A minibinder against an LptE family protein

The target is an LptE family protein from Verrucomicrobiales.

Target sequence: MNKLALFLAPLALSLLTNCAGYQPGSSKPHQLASVTKLAVPTFKNDTLEPRLEVLVTNALIKKLQADGAYQIVPREEADAVLNATITDIDRSQFRAVRSNTLRSSELLMRLRVDYTVDASSGEELLKGQVQGASNIVIDPSLQITERQALADAAERLSISMASAVSEGW

Starting binder sequence: DEEEEYEREIARAFARLEERYRGRPGGERFIRFIEEQYEEILERYREFDSPESRERFLRNMYNYFERKYEEAQQ

All structures and changes in binding described here are computational predictions, and none has been checked by measurement.

The first mutant of the binder carries A13V, R67Y and E70L. A13 and E70 make no lasting target contact, while R67, on helix 3, forms salt bridges with target E49 and E146 but lies against the like-charged target R91. The mutant is predicted to bind much better and becomes the reference. V13 and L70 stay off the target, whereas Y67 packs against target R91, Q93 and L107 and hydrogen-bonds to Q93. Replacing charge repulsion with ring packing is a plausible reason, though the mutations are not tested separately.

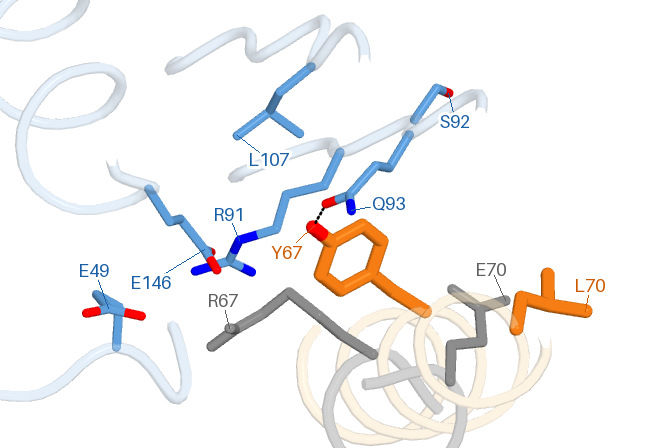
R67Y and E70L near target E49, R91, Q93, L107 and E146, with old side chains in gray, new ones in orange and target residues in blue. Only one of the repeated predictions is pictured each time, with dashes for its possible hydrogen bonds; the description keeps to bonds found in a majority of the models.

Y6R alters a helix 1 residue that is off the interface, and Y67R exchanges the ring on target R91, Q93 and L107 for the original arginine. Predicted binding is far weaker, with no reliable placement of the binder. Returning a positive charge to the neighborhood of target R91 may be responsible.

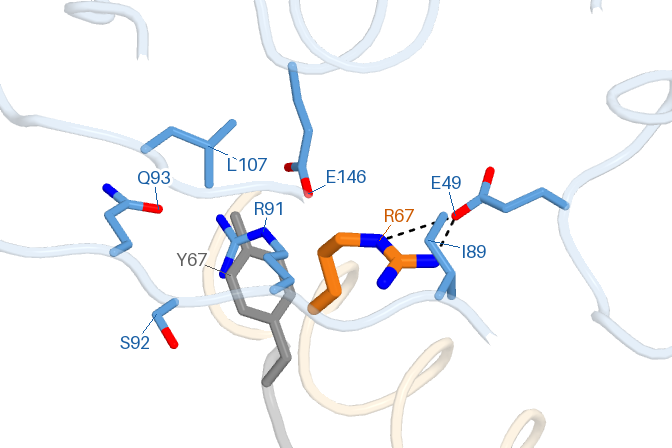
Y67R beside target E49, R91, Q93, L107 and E146.

The next mutant combines Y67R with F48I and F57Y. In the reference, Y67 lies on target R91, F48 on target D46, and F57 on target T47 and L48. The modelled interface deteriorates sharply. Y57 keeps its predecessor's contacts and adds target D46, but I48 leaves the target and binder R44 loses its bond to the target N45 backbone. R67 regains its salt bridges, which apparently do not compensate for the lost packing.

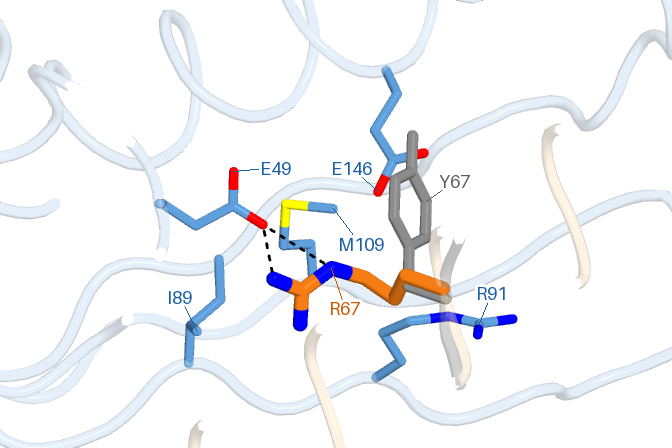
Y67R near target E49, R91 and E146, with the old binder superimposed on the new pose.

Y67R, which removes the ring from target R91, is now paired with R44E. Binder R44, on helix 2, hydrogen-bonds to the backbone of target N45 and T47. The pair is predicted to be very harmful, and no dependable pose emerges. Glutamate cannot donate hydrogen bonds to backbone carbonyls and brings negative charge toward an acidic loop, which may add to any cost of losing the tyrosine.

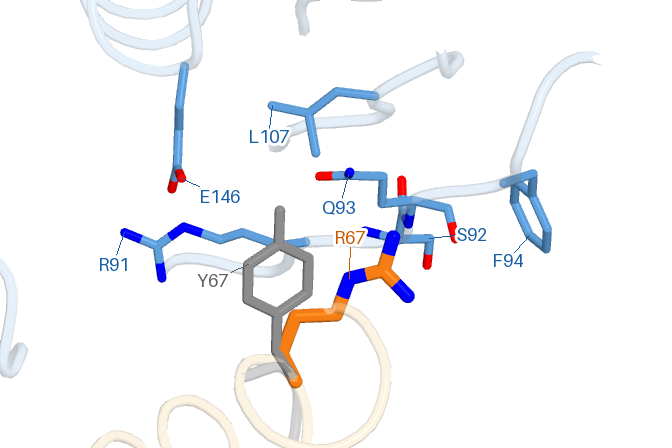
Y67R near target R91, Q93, L107 and E146, with the mutant superimposed on the reference pose.

I41P, N60T, F65H and E71G come together. I41 grazes target L48 and F65 rests on it; N60 hydrogen-bonds to the backbone of target D46 and T87 and packs on T47; E71 sits near the like-charged target E146. This mutant is predicted to bind much worse and cannot be placed with confidence. Proline and glycine tend to destabilize helices, and threonine may be too short to span the backbone sites that asparagine joins.

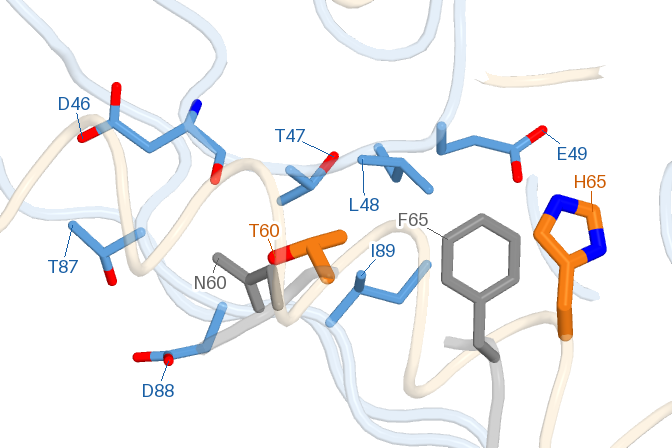
N60T and F65H near target D46, T47, L48 and T87, with the mutant overlaid on the reference pose.

F48L, F57L, Y67T and E71Y replace the rings on target D46, on T47 and L48, and on R91, Q93 and L107, along with the glutamate near target E146. Predicted binding is much weaker. L48 of the binder only brushes the target, L57 keeps its packing partners, T67 reaches only target R91, and binder F65 leaves target L48. There are gains: Y71 packs on target I138, binder K68 pairs with target E146, and binder L57 and N63 bond to the target backbone. These seem insufficient to offset the smaller side chains.

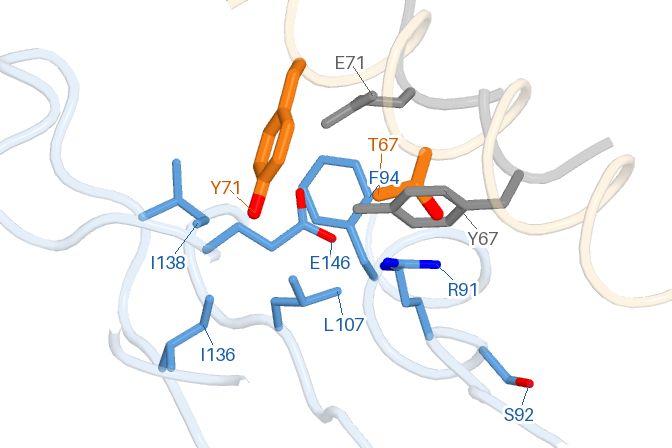
Y67T and E71Y near target R91, L107, I138 and E146.

Another mutant carries E19A, F48I, F57Y and N60E. E19 is off the interface, F48 and F57 lie along target D46 to L48, and N60 bonds to the target backbone. The combination is predicted to be strongly harmful and yields no trustworthy pose. A likely contributor is E60, which lacks the amide's hydrogen-bond donor and puts an acid near target D46 and D88.

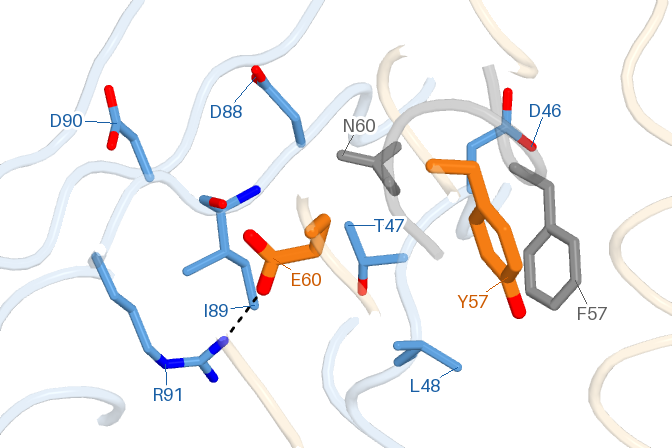
N60E and F57Y near target D46, T47, L48 and D88.

R44Q, D49E and Q74E alter the arginine bonded to the backbone of target N45 and T47, the aspartate paired with target K44, and the terminal glutamine that skims target Q93 and S105. The modelled interface deteriorates greatly. Yet Q44 still bonds to target T47, binder E49 keeps the salt bridge, and E74 forms a backbone hydrogen bond with target R95. The bond to N45 is gone, but the contacts hardly explain so large a loss.

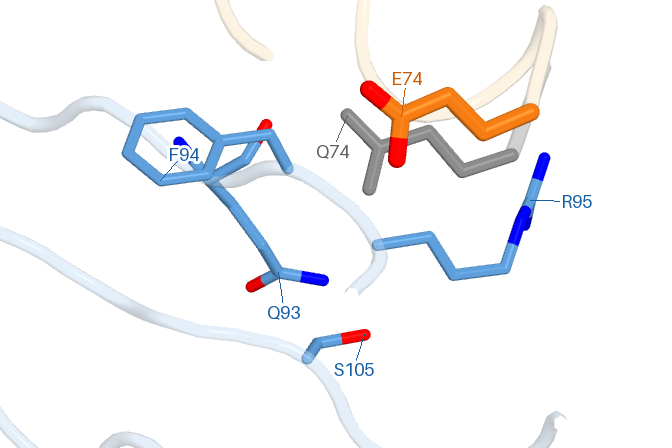
Q74E near target Q93, R95 and S105.

R44I and R56A are tried with Q74D. R44 bonds to the target backbone, R56 packs on target D46 and T87 and forms salt bridges with target D46 and D114, and Q74 makes only a glancing contact. The mutant is predicted to bind far worse, and its pose is uncertain. Neither isoleucine nor alanine can supply arginine's charge or side-chain hydrogen bonds, which probably matter on this acidic surface.

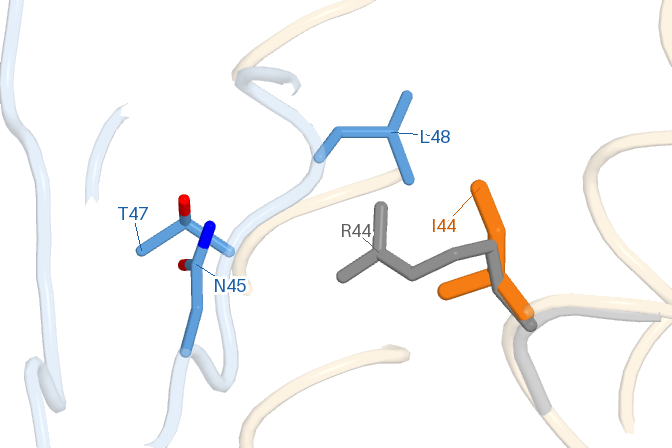
R44I near target N45, T47 and L48, with the mutant superimposed on the reference pose.

F48K and Y67M replace the ring on target D46 and the ring on target R91, Q93 and L107. Predicted binding is weaker. Binder K48 forms a salt bridge with target D46 and bonds to the N45 backbone, but M67 touches only target R91, and binder R56 loses its salt bridge to target D114. A flexible methionine seems to cover this patch less well than tyrosine does.

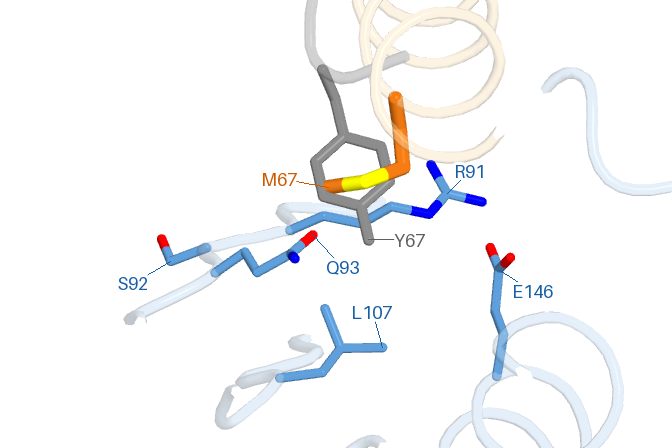
Y67M near target R91, Q93, L107 and E146.

V13L, F48I, S53E and L58Y are made together. V13 and L58 are away from the target, while F48 packs on target D46 and S53 hydrogen-bonds to it. The set is predicted to be very harmful, leaving no convincing pose. S53E swaps a small donor for a negative charge next to an aspartate, so repulsion is a reasonable suspect.

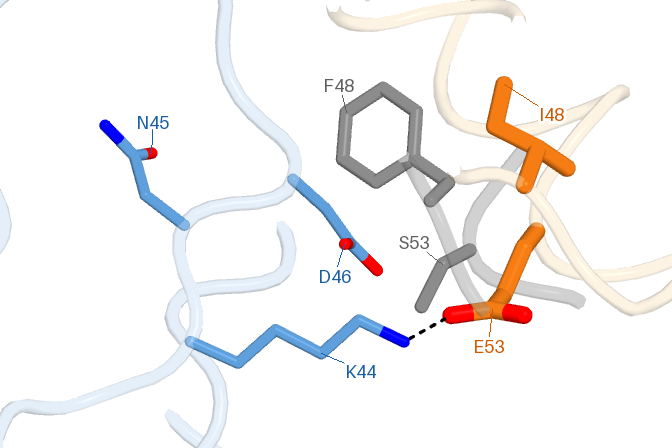
S53E and F48I near target K44, N45 and D46.

F48Y, N60Q and Q74S are chemically modest changes to the ring on target D46, the amide bonded to the backbone of target D46 and T87, and the loosely held terminus. The mutant is predicted to bind much worse, with no settled position on the target. Glutamine keeps the amide but is one methylene longer, which may spoil its fit to the backbone.

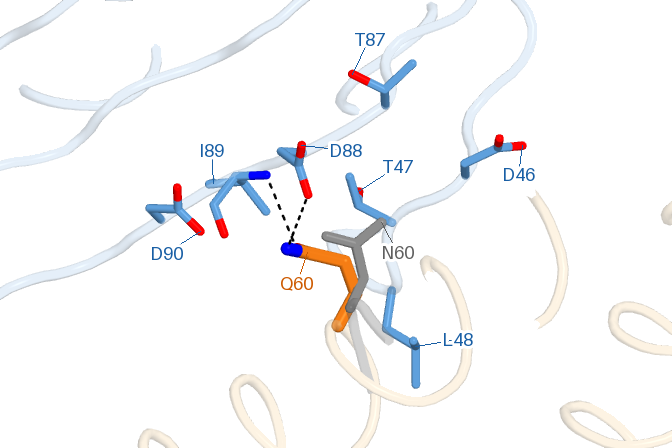
N60Q near target D46, T47, T87 and D88.

N60G removes that backbone-binding amide, and N63Q lengthens a residue that just reaches target D90. The modelled interface deteriorates markedly, and the binder shifts. Q63 hydrogen-bonds to target D90 and the R91 backbone, but G60 scarcely meets the target. Binder S53 loses its bond to target D46, binder R56 stops packing there and packs on D88, and binder D49 parts from target K44. This suggests that N60 holds the binder in register.

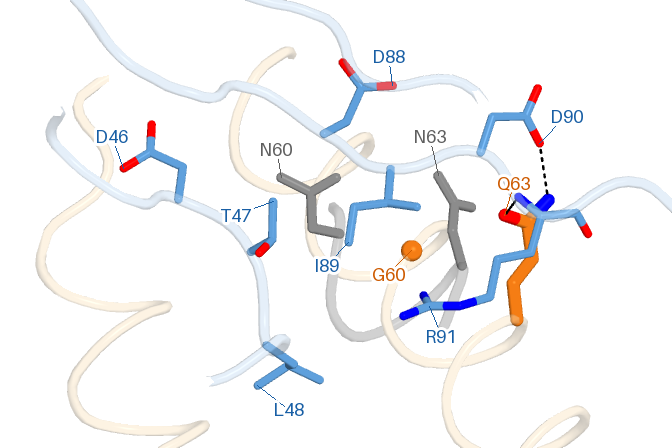
N60G and N63Q near target D46, T47, D90 and R91.

F48L, F57I, M61F and Q74N change the residues lying on target D46, on T47 and L48, on L48 alone, and lightly on Q93 and S105, respectively. Predicted binding is far weaker. F61 still covers target L48, but I57 touches only target D46, binder L48 makes faint contact, and N74 makes none. The loss of packing between position 57 and target T47 and L48 is a plausible cause.

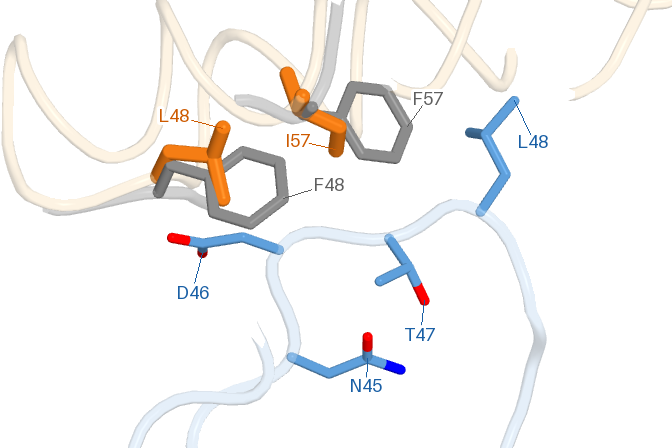
F57I and F48L near target N45, D46, T47 and L48.

Y6R and E18K both lie on helix 1, where neither original residue has a steady target contact. The pair is predicted to be helpful, and this mutant becomes the reference. The new residues also stay clear of the target, while binder D49 loses its salt bridge to target K44 and binder F65 leaves target L48, so the contacts do not explain the gain. The result does suggest that Y67R was the costly partner in the earlier Y6R mutant.

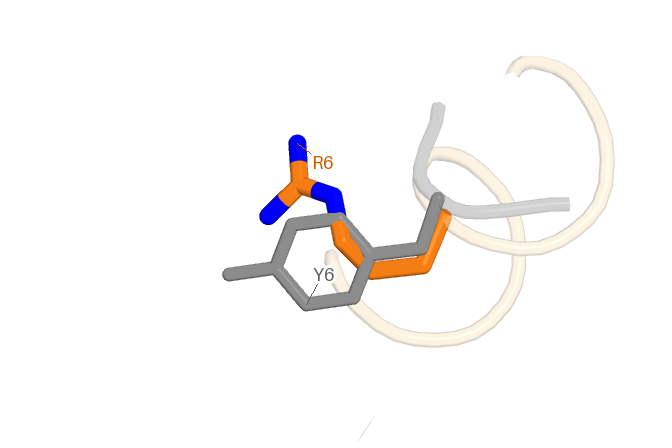
Y6R, with no target residue close enough to be drawn.

R44Y, S53E and Y67R are applied to this reference, in which R44 bonds to the backbone of target T47, S53 to target D46, and Y67 to target Q93 while packing on R91 and L107. The mutant is predicted to bind much worse and adopts a different pose. Y44 engages target E49, P50 and R91, E53 has no partner, and R67 bonds to the target D46 backbone. Changing all these anchors together probably undoes the original arrangement.

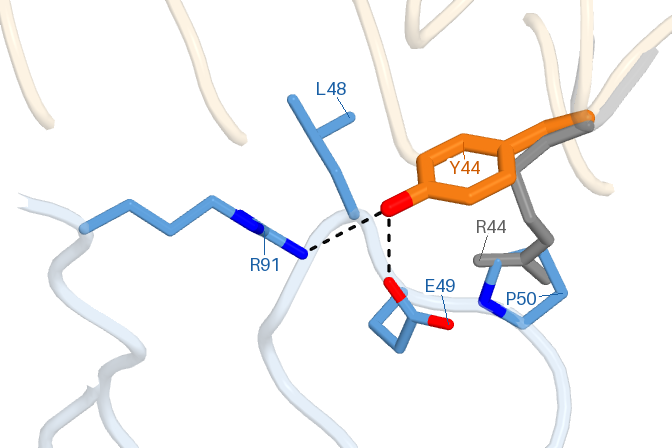
R44Y near target E49, P50 and R91, with the old binder superimposed on the new pose.

N60D, Y67F and Q74A each remove a hydrogen-bonding group. N60 now bonds to the backbone of target D46, T87 and I89, and both Y67 and Q74 bond to target Q93. Predicted binding is much weaker, and no pose is well supported. Aspartate has asparagine's size but lacks its donor, which may be decisive, although the tyrosine hydroxyl and terminal glutamine could also contribute.

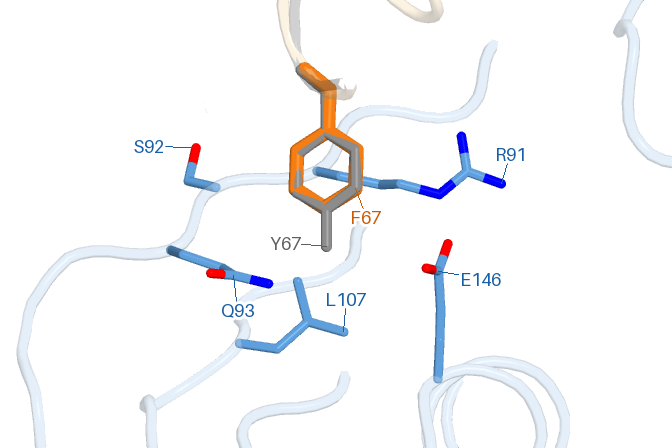
Y67F near target R91, Q93, L107 and E146, with the mutant overlaid on the reference pose.

F48L, L58K, R59Q and E71M are combined. F48 packs on target D46, L58 is off the interface, R59 forms a salt bridge with target D88, and E71 lies near the like-charged target E146. The modelled interface improves, and these mutations are kept. M71 packs on target I138, binder L48 only skims the target, and K58 and Q59 make no steady contact. Binder R44 gains packing and a backbone bond at target L48, and binder D49 pairs with target K44 again, while binder N60 and Y67 lose their bonds to target I89 and Q93. Trading repulsion for nonpolar contact at position 71 may help, though no mutant isolates it.

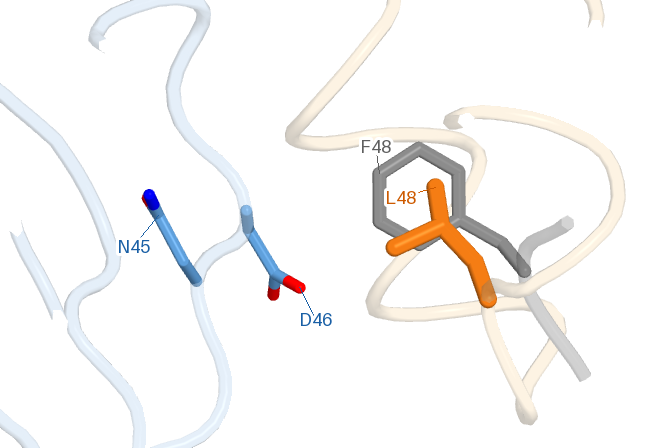
F48L near target N45 and D46.

This mutant is the best design overall, with a confidently modelled interface and predicted binding far stronger than at the start. It carries Y6R, A13V, E18K, F48L, L58K, R59Q, R67Y, E70L and E71M.

Final binder sequence: DEEEEREREIARVFARLKERYRGRPGGERFIRFIEEQYEEILERYRELDSPESRERFKQNMYNYFEYKYLMAQQ

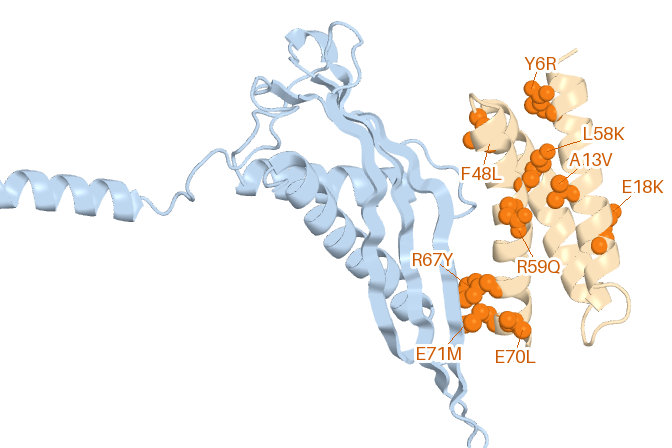
The final complex, with the target in pale blue, the binder in pale orange and side chains that differ from the start as orange spheres.

The predictions favor a binder that grips the target loop around D46, T47 and L48. Binder I41, F57, M61 and Y64 provide nonpolar cover for target L48, R44 bonds to the loop backbone, and S53 and R56 meet target D46 with a small donor and a positive charge. Position 60 favors asparagine, whose short amide links the loop to the strand at target T87; every mutant that replaces it is predicted to bind much worse. Position 67 favors tyrosine against target R91 and L107, and methionine at 71 suits target I138.

The predictions disfavor acids at binder positions 44, 53 and 60, arginine or smaller side chains at 67, and probably helix-breaking residues in the contact helices, although all these were tried only in combination. The ring at binder position 48 and the salt bridge from position 59 appear dispensable, and new salt bridges do not seem to make up for lost packing or backbone hydrogen bonds.